Interviewer: The target is bacterioferritin-associated ferredoxin from Planctomycetota, possibly one domain of it: MDDDQPVCLCFRVSKRKVIQFIKMRRPQAVSQLAECFGAGTGCGWCRPYLQRLYEANQPESVDLPDLQQYSQQREAYRKERDPSGEG

The starting minibinder is: HRVISPAEFRAMMRRLKEVFKNGDPEYFLPSYPGYSVVRIRLVYDYEERRYVVEFTLRRGSRVRVLRFPVKRRQLRDVLRIVREYGDVEVDLQ

A model of the two together, with the target as the first chain:
Amino acid sequence: MDDDQPVCLCFRVSKRKVIQFIKMRRPQAVSQLAECFGAGTGCGWCRPYLQRLYEANQPESVDLPDLQQYSQQREAYRKERDPSGEG
Amino acid sequence: HRVISPAEFRAMMRRLKEVFKNGDPEYFLPSYPGYSVVRIRLVYDYEERRYVVEFTLRRGSRVRVLRFPVKRRQLRDVLRIVREYGDVEVDLQ
């Protein structure tokens, strides 16, 4: 995933924005990434990836899937979590 | 300006979930125990090129700022809800 691509697809929050937030605002919990334009507060798919970014010594080096694969995996996740198709 | 209590903060976030459809307050609210809301701003963010509702939170000397993107069609409903709890600074220009 490129730095300008969204790690949070629900609110379209880029990997770069999350990394900059972690460095500048020093959140005390991964759920405080919600301060970064609502990151993690949507469908929940991105929460494990946000946690990897939050825990890393060098978040820039964290390997996230490319956007096409990431988006496909998220759609499968949403259907499994909400089989009625409701958000 | 009136300070929005921690209980009112939680209630307001839960009501805003219905407008956002995707803002899960139960994910983030536990990270803000005892925080009050001391400022609400509804602004257009030129860097992000979108509307943002901004909540300034305080607990003693600790200050945090929540920023949620708001779609143009959601502005009226967001404003209606947050105005029930406190004054809102509006800067959409």
């Amino acid at each position: 995933m490129d730095d300008d691509q969204p790690v949070c697809l629900c609110f379209r929050v880029s990997k770069r924005k999350v990394i900059q937030f972690i460095k500048m605002r020093r959140p005390q919990a991964v759920s405080q990434l919600a301060e970064c334009f609502g990151a993690g507060t949507g469908c929940g798919w991105c929460r494990p990836y946000l946690q990897r970014l939050y825990e890393a010594n060098q978040p820039e080096s964290v390997d996230l899937p490319d956007l096409q694969q990431y988006s496909q995996q998220r759609e499968a996740y949403r259907k499994e979590r909400d089989p009625s198709g409701e958000g | 300006h009136r300070v929005i209590s921690p209980a009112e903060f939680r209630a307001m976030m839960r009501r805003l979930k219905e407008v956002f459809k995707n803002g899960d307050p139960e994910y983030f609210l536990p990270s803000y125990p005892g925080y009050s809301v001391v400022r609400i701003r509804l602004v257009y963010d030129y860097e992000e090129r979108r509307y943002v509702v901004e909540f300034t939170l305080r607990r003693g000397s600790r200050v945090r700022v929540l920023r949620f993107p708001v779609k143009r069609r959601q502005l009226r409903d967001v404003l209606r809800i947050v105005r029930e709890y406190g004054d809102v600074e509006v800067d959409l220009q």

Designer: All structures and effects here are computed predictions, judged at the binding interface, rather than measurements.

Interviewer: The first trial makes E48P, R62E and V65W. What do the original residues touch?

Designer: The binder's loop residue Glu48 forms a salt bridge with the target's Lys17 and rests against its Phe37. On the binder's third strand, Arg62 has no consistent partner and Val65 grazes the target's Glu35. The variant is predicted to bind far worse, so the starting design remains the running best. Pro48 keeps the ring contact but cannot pair with lysine, and the binder's Arg67 loses its hold on the target's Phe37. Those losses may be responsible, though no substitution is isolated.

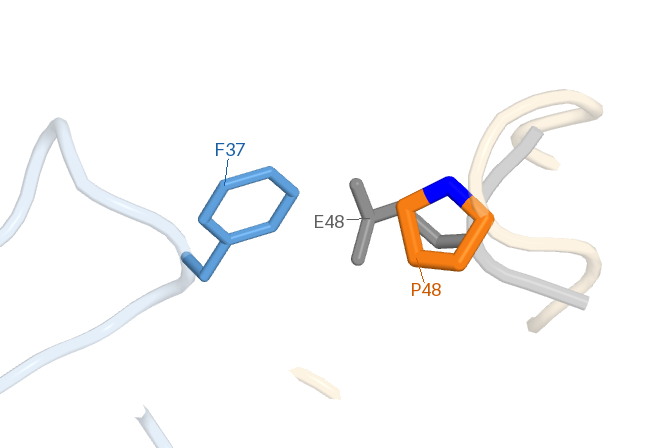
E48P near the target's Phe37, with the old binder laid onto the new pose, the old side chain gray, the new one orange and target residues blue. Each close-up shows one of several predicted models, with close polar atoms joined by dashes; only those that persist from model to model count as bonds in the text.

Interviewer: What about Y27W with V65T?

Designer: Tyr27, in the binder's second helix, lies against the target's Ser31, Gly40, Thr41 and Arg47, while Val65 is peripheral. The pair is level with the running best by the score and is dropped. Trp27 also reaches the target's Val30 and Thr65 stays marginal, so the larger ring seems to fit without a clear benefit.

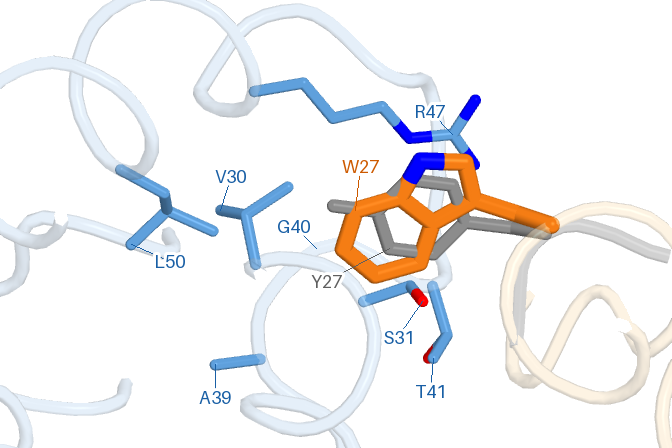
Y27W among the target's Val30, Ser31, Gly40, Thr41 and Arg47.

Interviewer: And G23F, Y27W and S31D together?

Designer: The binder's loop residue Gly23 only brushes the target's Phe11 and Thr41, and Tyr27 sits as before. The binder's Ser31, also in a loop, hydrogen-bonds to the target's Ser31 and has a backbone-mediated bond with its Gln32. This set is predicted to boost binding and becomes the running best. Phe23 settles against the target's Phe11 and Thr41, Trp27 adds its Val30, and Asp31 keeps only the serine bond. A ring filling the space beside glycine is a plausible reason, but the credit belongs to the set.

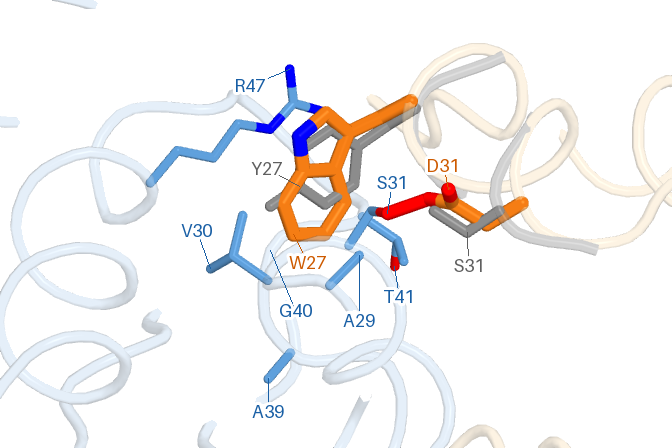
Y27W and S31D near the target's Val30, Ser31, Thr41 and Arg47.

Interviewer: How do F20Y and R64F fare?

Designer: The binder's loop residue Phe20 touches the target's Phe11, and Arg64, on the third strand, makes a salt bridge with the target's Glu35. Predicted binding is about the same, and neither is kept. Tyr20 preserves the aromatic contact, while Phe64 lies against the glutamate without pairing charges. That bridge appears dispensable here.

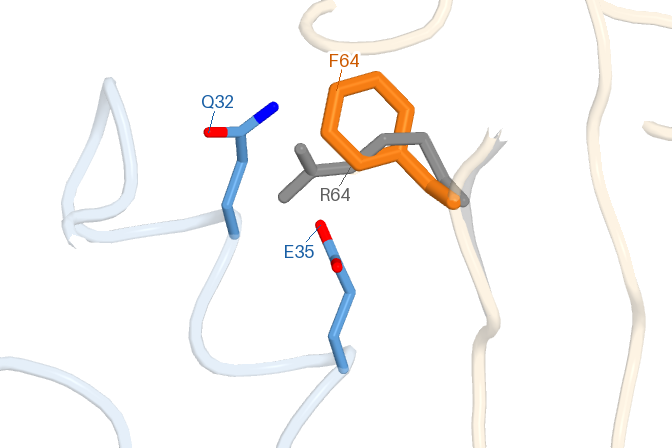
R64F beside the target's Gln32 and Glu35.

Interviewer: What happens with D31R and V52S?

Designer: The binder's Asp31 bonds to the target's Ser31, and Val52, on the second strand, meets the target's Phe37. The model finds no real difference, so the running best stands. Arg31 trades the hydrogen bond for contact with the target's Ala29 and Gln32, and Ser52 hardly reaches the ring. Both positions seem tolerant.

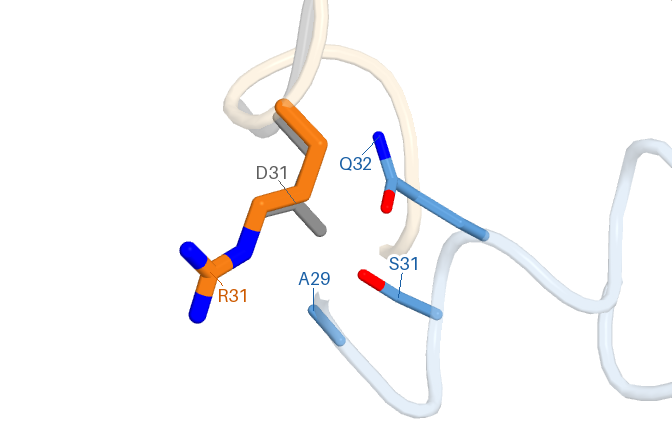
D31R near the target's Ala29, Ser31 and Gln32.

Interviewer: Take F20L with R67Q.

Designer: The binder's Phe20 meets the target's Phe11. Arg67, on the third strand, lies against the target's Phe37 and bonds backbone to backbone with that residue and Gly38. This variant is far inferior by the score and is discarded. Leu20 loses its contact, Gln67 only skims its partners, and the binder's Phe23 comes away from the target's Phe11 and Thr41. Loosening both aromatic patches probably explains it. Backbone bonds can evidently depend on the surrounding side chains.

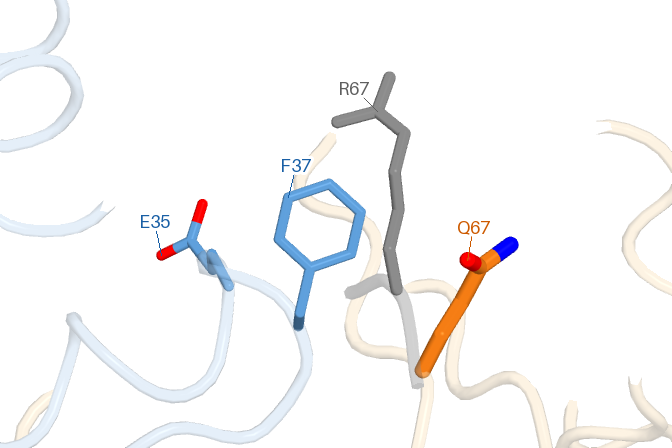
R67Q beside the target's Glu35 and Phe37.

Interviewer: What of W27Y and L66F?

Designer: The binder's Trp27 spans the target's Val30, Ser31, Gly40, Thr41 and Arg47, and Leu66, on the third strand, covers its Ala34 and Glu35. The pair is predicted to bind about as well and is not adopted. Tyr27 gives up the valine contact, and Phe66 covers what leucine did. Either bulky side chain seems to serve at each position.

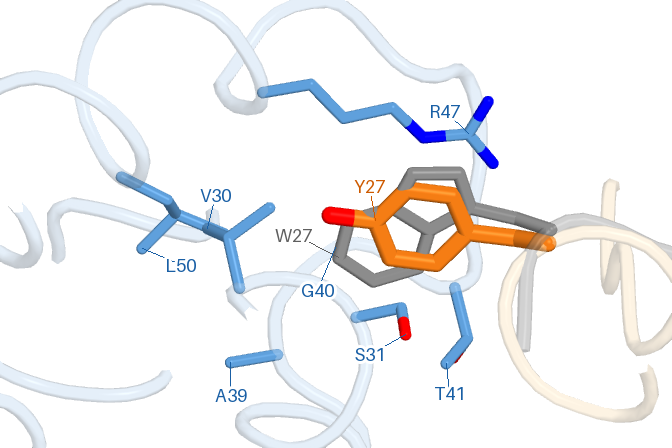
W27Y among the target's Val30, Ser31, Thr41 and Arg47.

Interviewer: And K21W with Y32R?

Designer: Both are in binder loops. Lys21 sits near the like-charged Arg78 of the target, and Tyr32 touches and hydrogen-bonds to the target's Glu35. The variant is much less likely to bind, by the model, and is dropped. Locally it looks attractive: Trp21 meets the target's Arg78 and Asp82, and Arg32 forms a salt bridge with its Glu35. But the binder's Glu48 loses the target's Lys17 and Phe37, suggesting a shift in the fit that outweighs those gains.

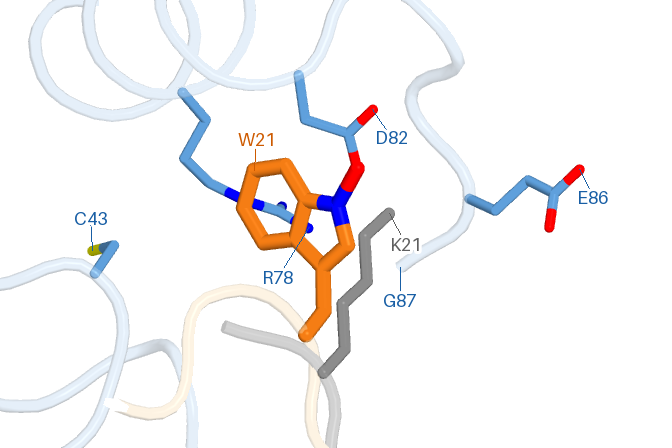
K21W near the target's Cys43, Arg78 and Asp82.

Interviewer: How about F23M and E48Q?

Designer: The binder's Phe23 rests on the target's Phe11 and Thr41, and Glu48 pairs with its Lys17 and touches its Phe37. These substitutions are predicted to diminish binding, so they are left behind. Met23 only grazes the target's Thr41 and Gly42. Gln48 keeps the ring contact but has no charge for the salt bridge. Either loss could matter.

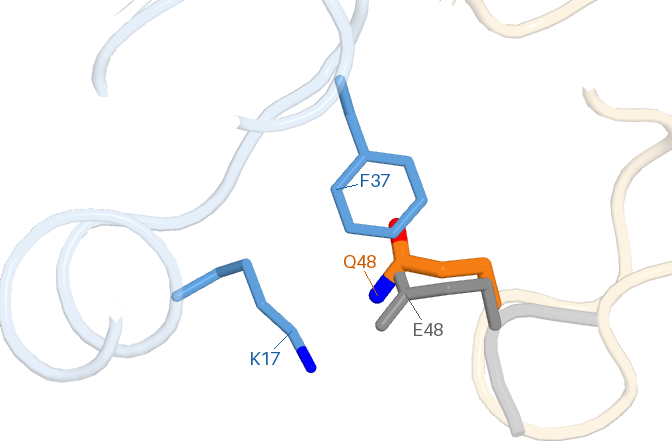
E48Q with the target's Lys17 and Phe37.

Interviewer: Suppose F23M comes with D45L instead.

Designer: Phe23 starts as just described, and Asp45, on the binder's first strand, just brushes the target's Phe37. The result is comparable by the score, and the running best stays. Met23 again makes little contact, while Leu45 leans on the target's Phe37. That points toward E48Q as the earlier problem, although the new hydrophobic contact could be offsetting a cost from methionine.

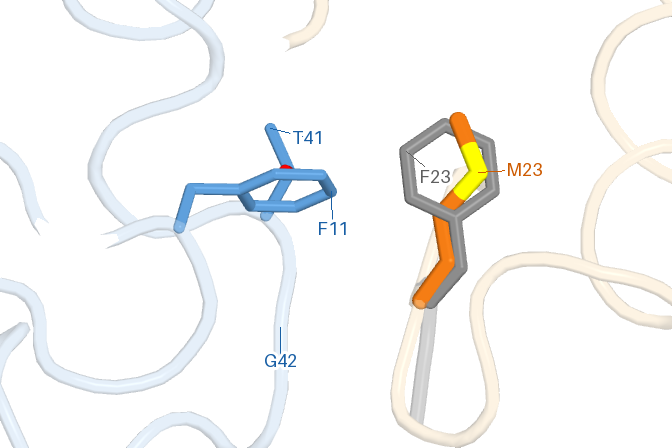
F23M near the target's Phe11, Thr41 and Gly42.

Interviewer: What do V52I and R64D do?

Designer: The binder's Val52 touches the target's Phe37, and Arg64 pairs with its Glu35. The variant is predicted to bind far worse and is set aside. The model cannot place it reliably, so its contacts are unknown. Since phenylalanine was tolerated at binder position 64, repulsion between aspartate and the target's glutamate is a likelier cause than the missing bridge, though Ile52 may contribute.

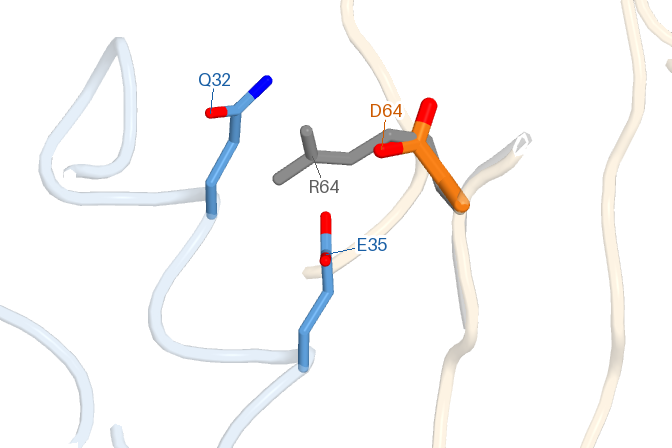
R64D near the target's Gln32 and Glu35, with the variant laid onto the earlier design's pose.

Interviewer: And K17M with V65T?

Designer: The binder's own Lys17, in its first helix, has no lasting contact, and Val65 skims the target's Glu35. Predicted binding is essentially unchanged, and neither is retained. Met17 and Thr65 are just as uninvolved, which probably explains why.

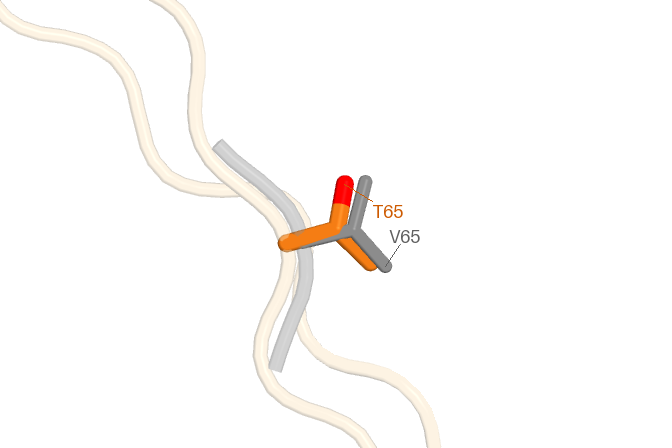
V65T, with no target residue close enough to draw.

Interviewer: Consider H1G, V43G and V52F.

Designer: The binder's terminal His1 and first-strand Val43 have no regular partners, while Val52 meets the target's Phe37. The variant is about as likely to bind, by the model, and is not carried forward. None of the new residues holds a contact, again suggesting that binder position 52 contributes little.

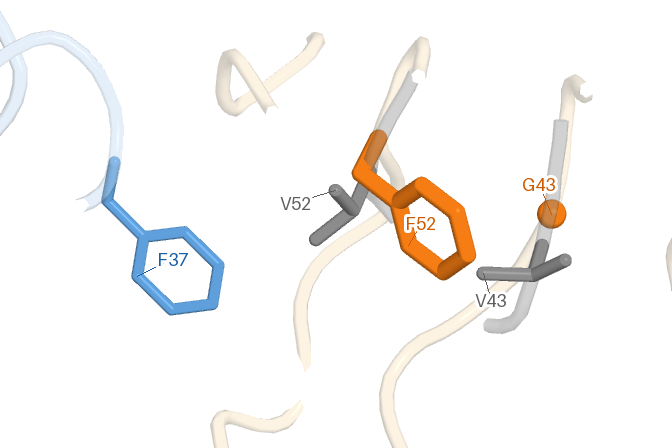
V52F and V43G, with the target's Phe37.

Interviewer: What about F20Y with N22E?

Designer: The binder's Phe20 touches the target's Phe11, and Asn22, in the same loop, touches its Cys43. This pair is superior by the score and becomes the running best. Both contacts persist, and Glu22 adds a salt bridge to the target's Arg78. F20Y brought no gain alongside R64F, so an acid facing this basic part of the target is the likelier explanation, though it is not tested alone.

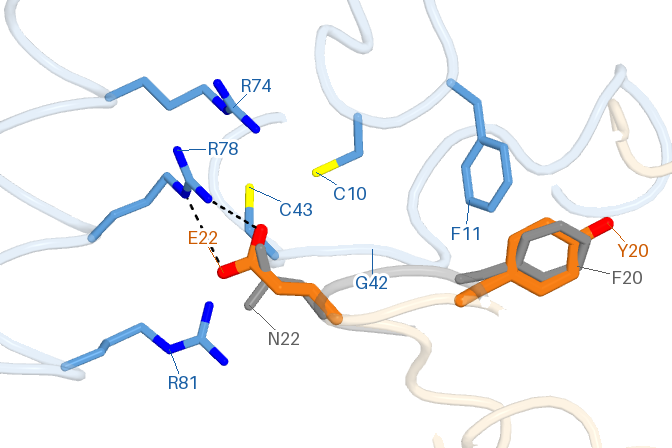
N22E and F20Y near the target's Phe11, Cys43, Arg78 and Arg81.

Interviewer: How do Y32L, R64K and R67Y compare?

Designer: The binder's Tyr32 touches the target's Gln32 and hydrogen-bonds to its Glu35, which also pairs with the binder's Arg64. Arg67 holds the target's Phe37 and Gly38. The set is predicted to diminish binding greatly and is discarded. Lys64 keeps the bridge, but Leu32 loses contact and Tyr67 loses the backbone bond to the target's Phe37. The binder's Glu48 also leaves that ring. Both replacements of Tyr32 come with large drops, so it may matter, though neither is isolated.

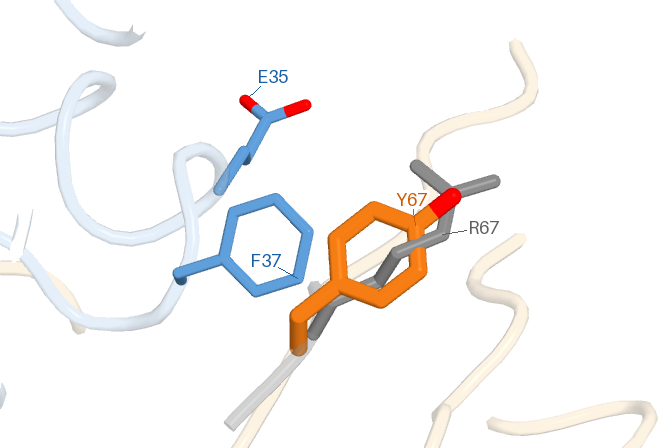
R67Y beside the target's Glu35 and Phe37.

Interviewer: And V52F with V65T?

Designer: The binder's Val52 contacts the target's Phe37, and Val65 is at the fringe of its Glu35. The two designs tie by the score, so the running best holds. Phe52 touches the ring this time, and Thr65 stays marginal. The binder's Glu47 loses a salt bridge to the target's Lys17, and Arg67 its backbone bond to the target's Phe37, so those losses seem tolerable here.

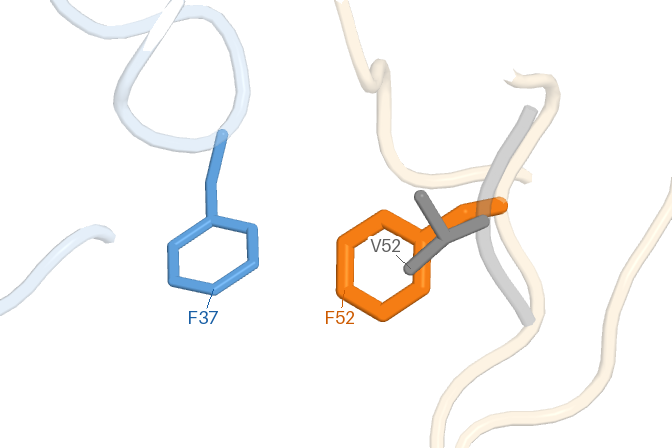
V52F beside the target's Phe37.

Interviewer: What comes of A11D, E26D and Q74E?

Designer: Ala11, Glu26 and Gln74 lie in the binder's first, second and third helices, none steadily touching the target. Predicted binding hardly moves, and the set is dropped. The replacements make no contacts either, which fits that result.

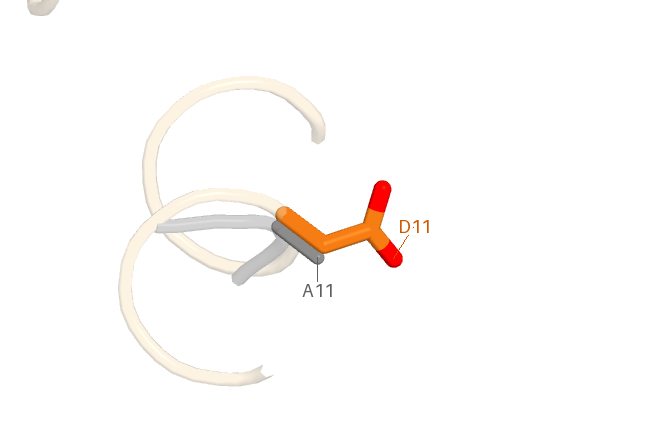
A11D, with no target residue near enough to show.

Interviewer: How about Y20H and R67K?

Designer: The binder's Tyr20 meets the target's Phe11, and Arg67 holds its Phe37 and Gly38 while sitting near its like-charged Arg25. The variant is predicted to bind similarly and is not kept. His20 retains the ring contact, and Lys67 retains the backbone bonds and the contact with the target's Phe37. A ring at the first position and a long basic side chain at the second may be enough.

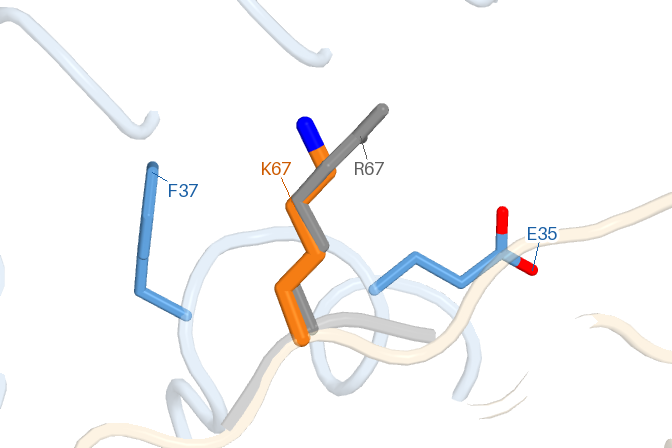
R67K beside the target's Glu35 and Phe37.

Interviewer: And H1G with Q74E?

Designer: Neither the binder's His1 nor its Gln74 has a consistent partner on the target. The pair is more likely to bind, by the model, and becomes the running best. Gly1 and Glu74 make no lasting contacts, and each appeared earlier in a trial with no gain. The contacts do not explain this result.

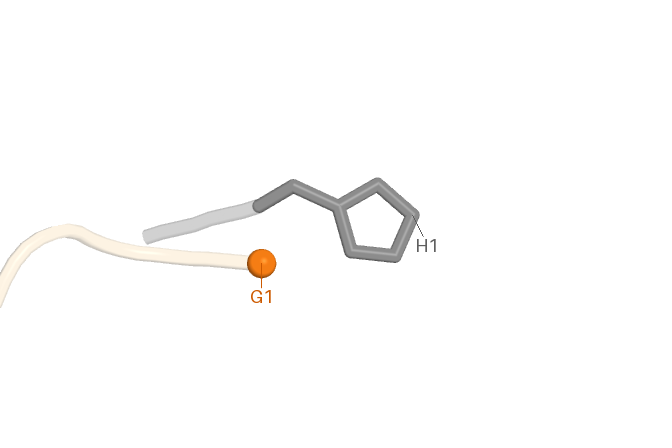
H1G, with no target residue within drawing range.

Interviewer: Which design is best overall?

Designer: That one, carrying H1G, F20Y, N22E, G23F, Y27W, S31D and Q74E. It has a confidently modelled interface and is predicted to bind far better than the start: GRVISPAEFRAMMRRLKEVYKEFDPEWFLPDYPGYSVVRIRLVYDYEERRYVVEFTLRRGSRVRVLRFPVKRRELRDVLRIVREYGDVEVDLQ

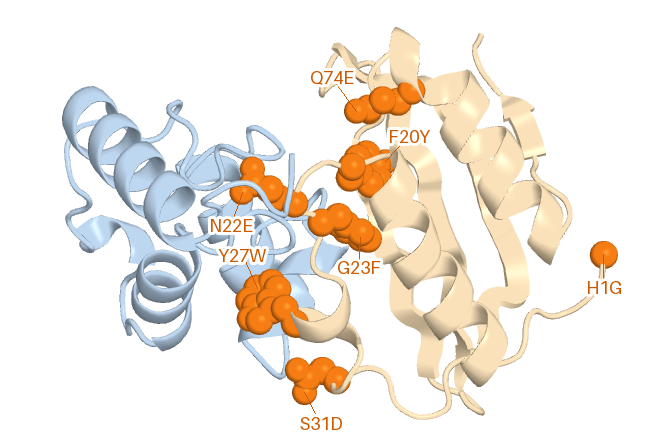
The whole final complex, with the target pale blue, the binder pale orange and side chains that differ from the start as orange spheres.

Interviewer: What does this target want from a binder?

Designer: The predictions favor aromatic cover around the target's Phe11 and Thr41, supplied by rings at binder positions 20, 23, 27 and 28. They favor a strand whose backbone bonds to the target's Phe37 and Gly38, with arginine or lysine at binder position 67 and a bulky hydrophobic neighbor at 66.

They also favor acids facing the target's basic residues. In the final model, the binder's Glu22 pairs with the target's Arg78 and Arg81, Asp24 with its Arg47, and Glu47 and Glu48 with its Lys17. The target's Glu35 is met by the binder's Tyr32 and Arg64, of which the tyrosine looks harder to replace.

Binder positions 31, 52 and 65 appear more forgiving. The changes to avoid, each seen only in combination, are removing the charge at 48, placing an acid at 64, replacing Tyr32, putting tryptophan at 21 or leucine at 20, and using glutamine or tyrosine at 67.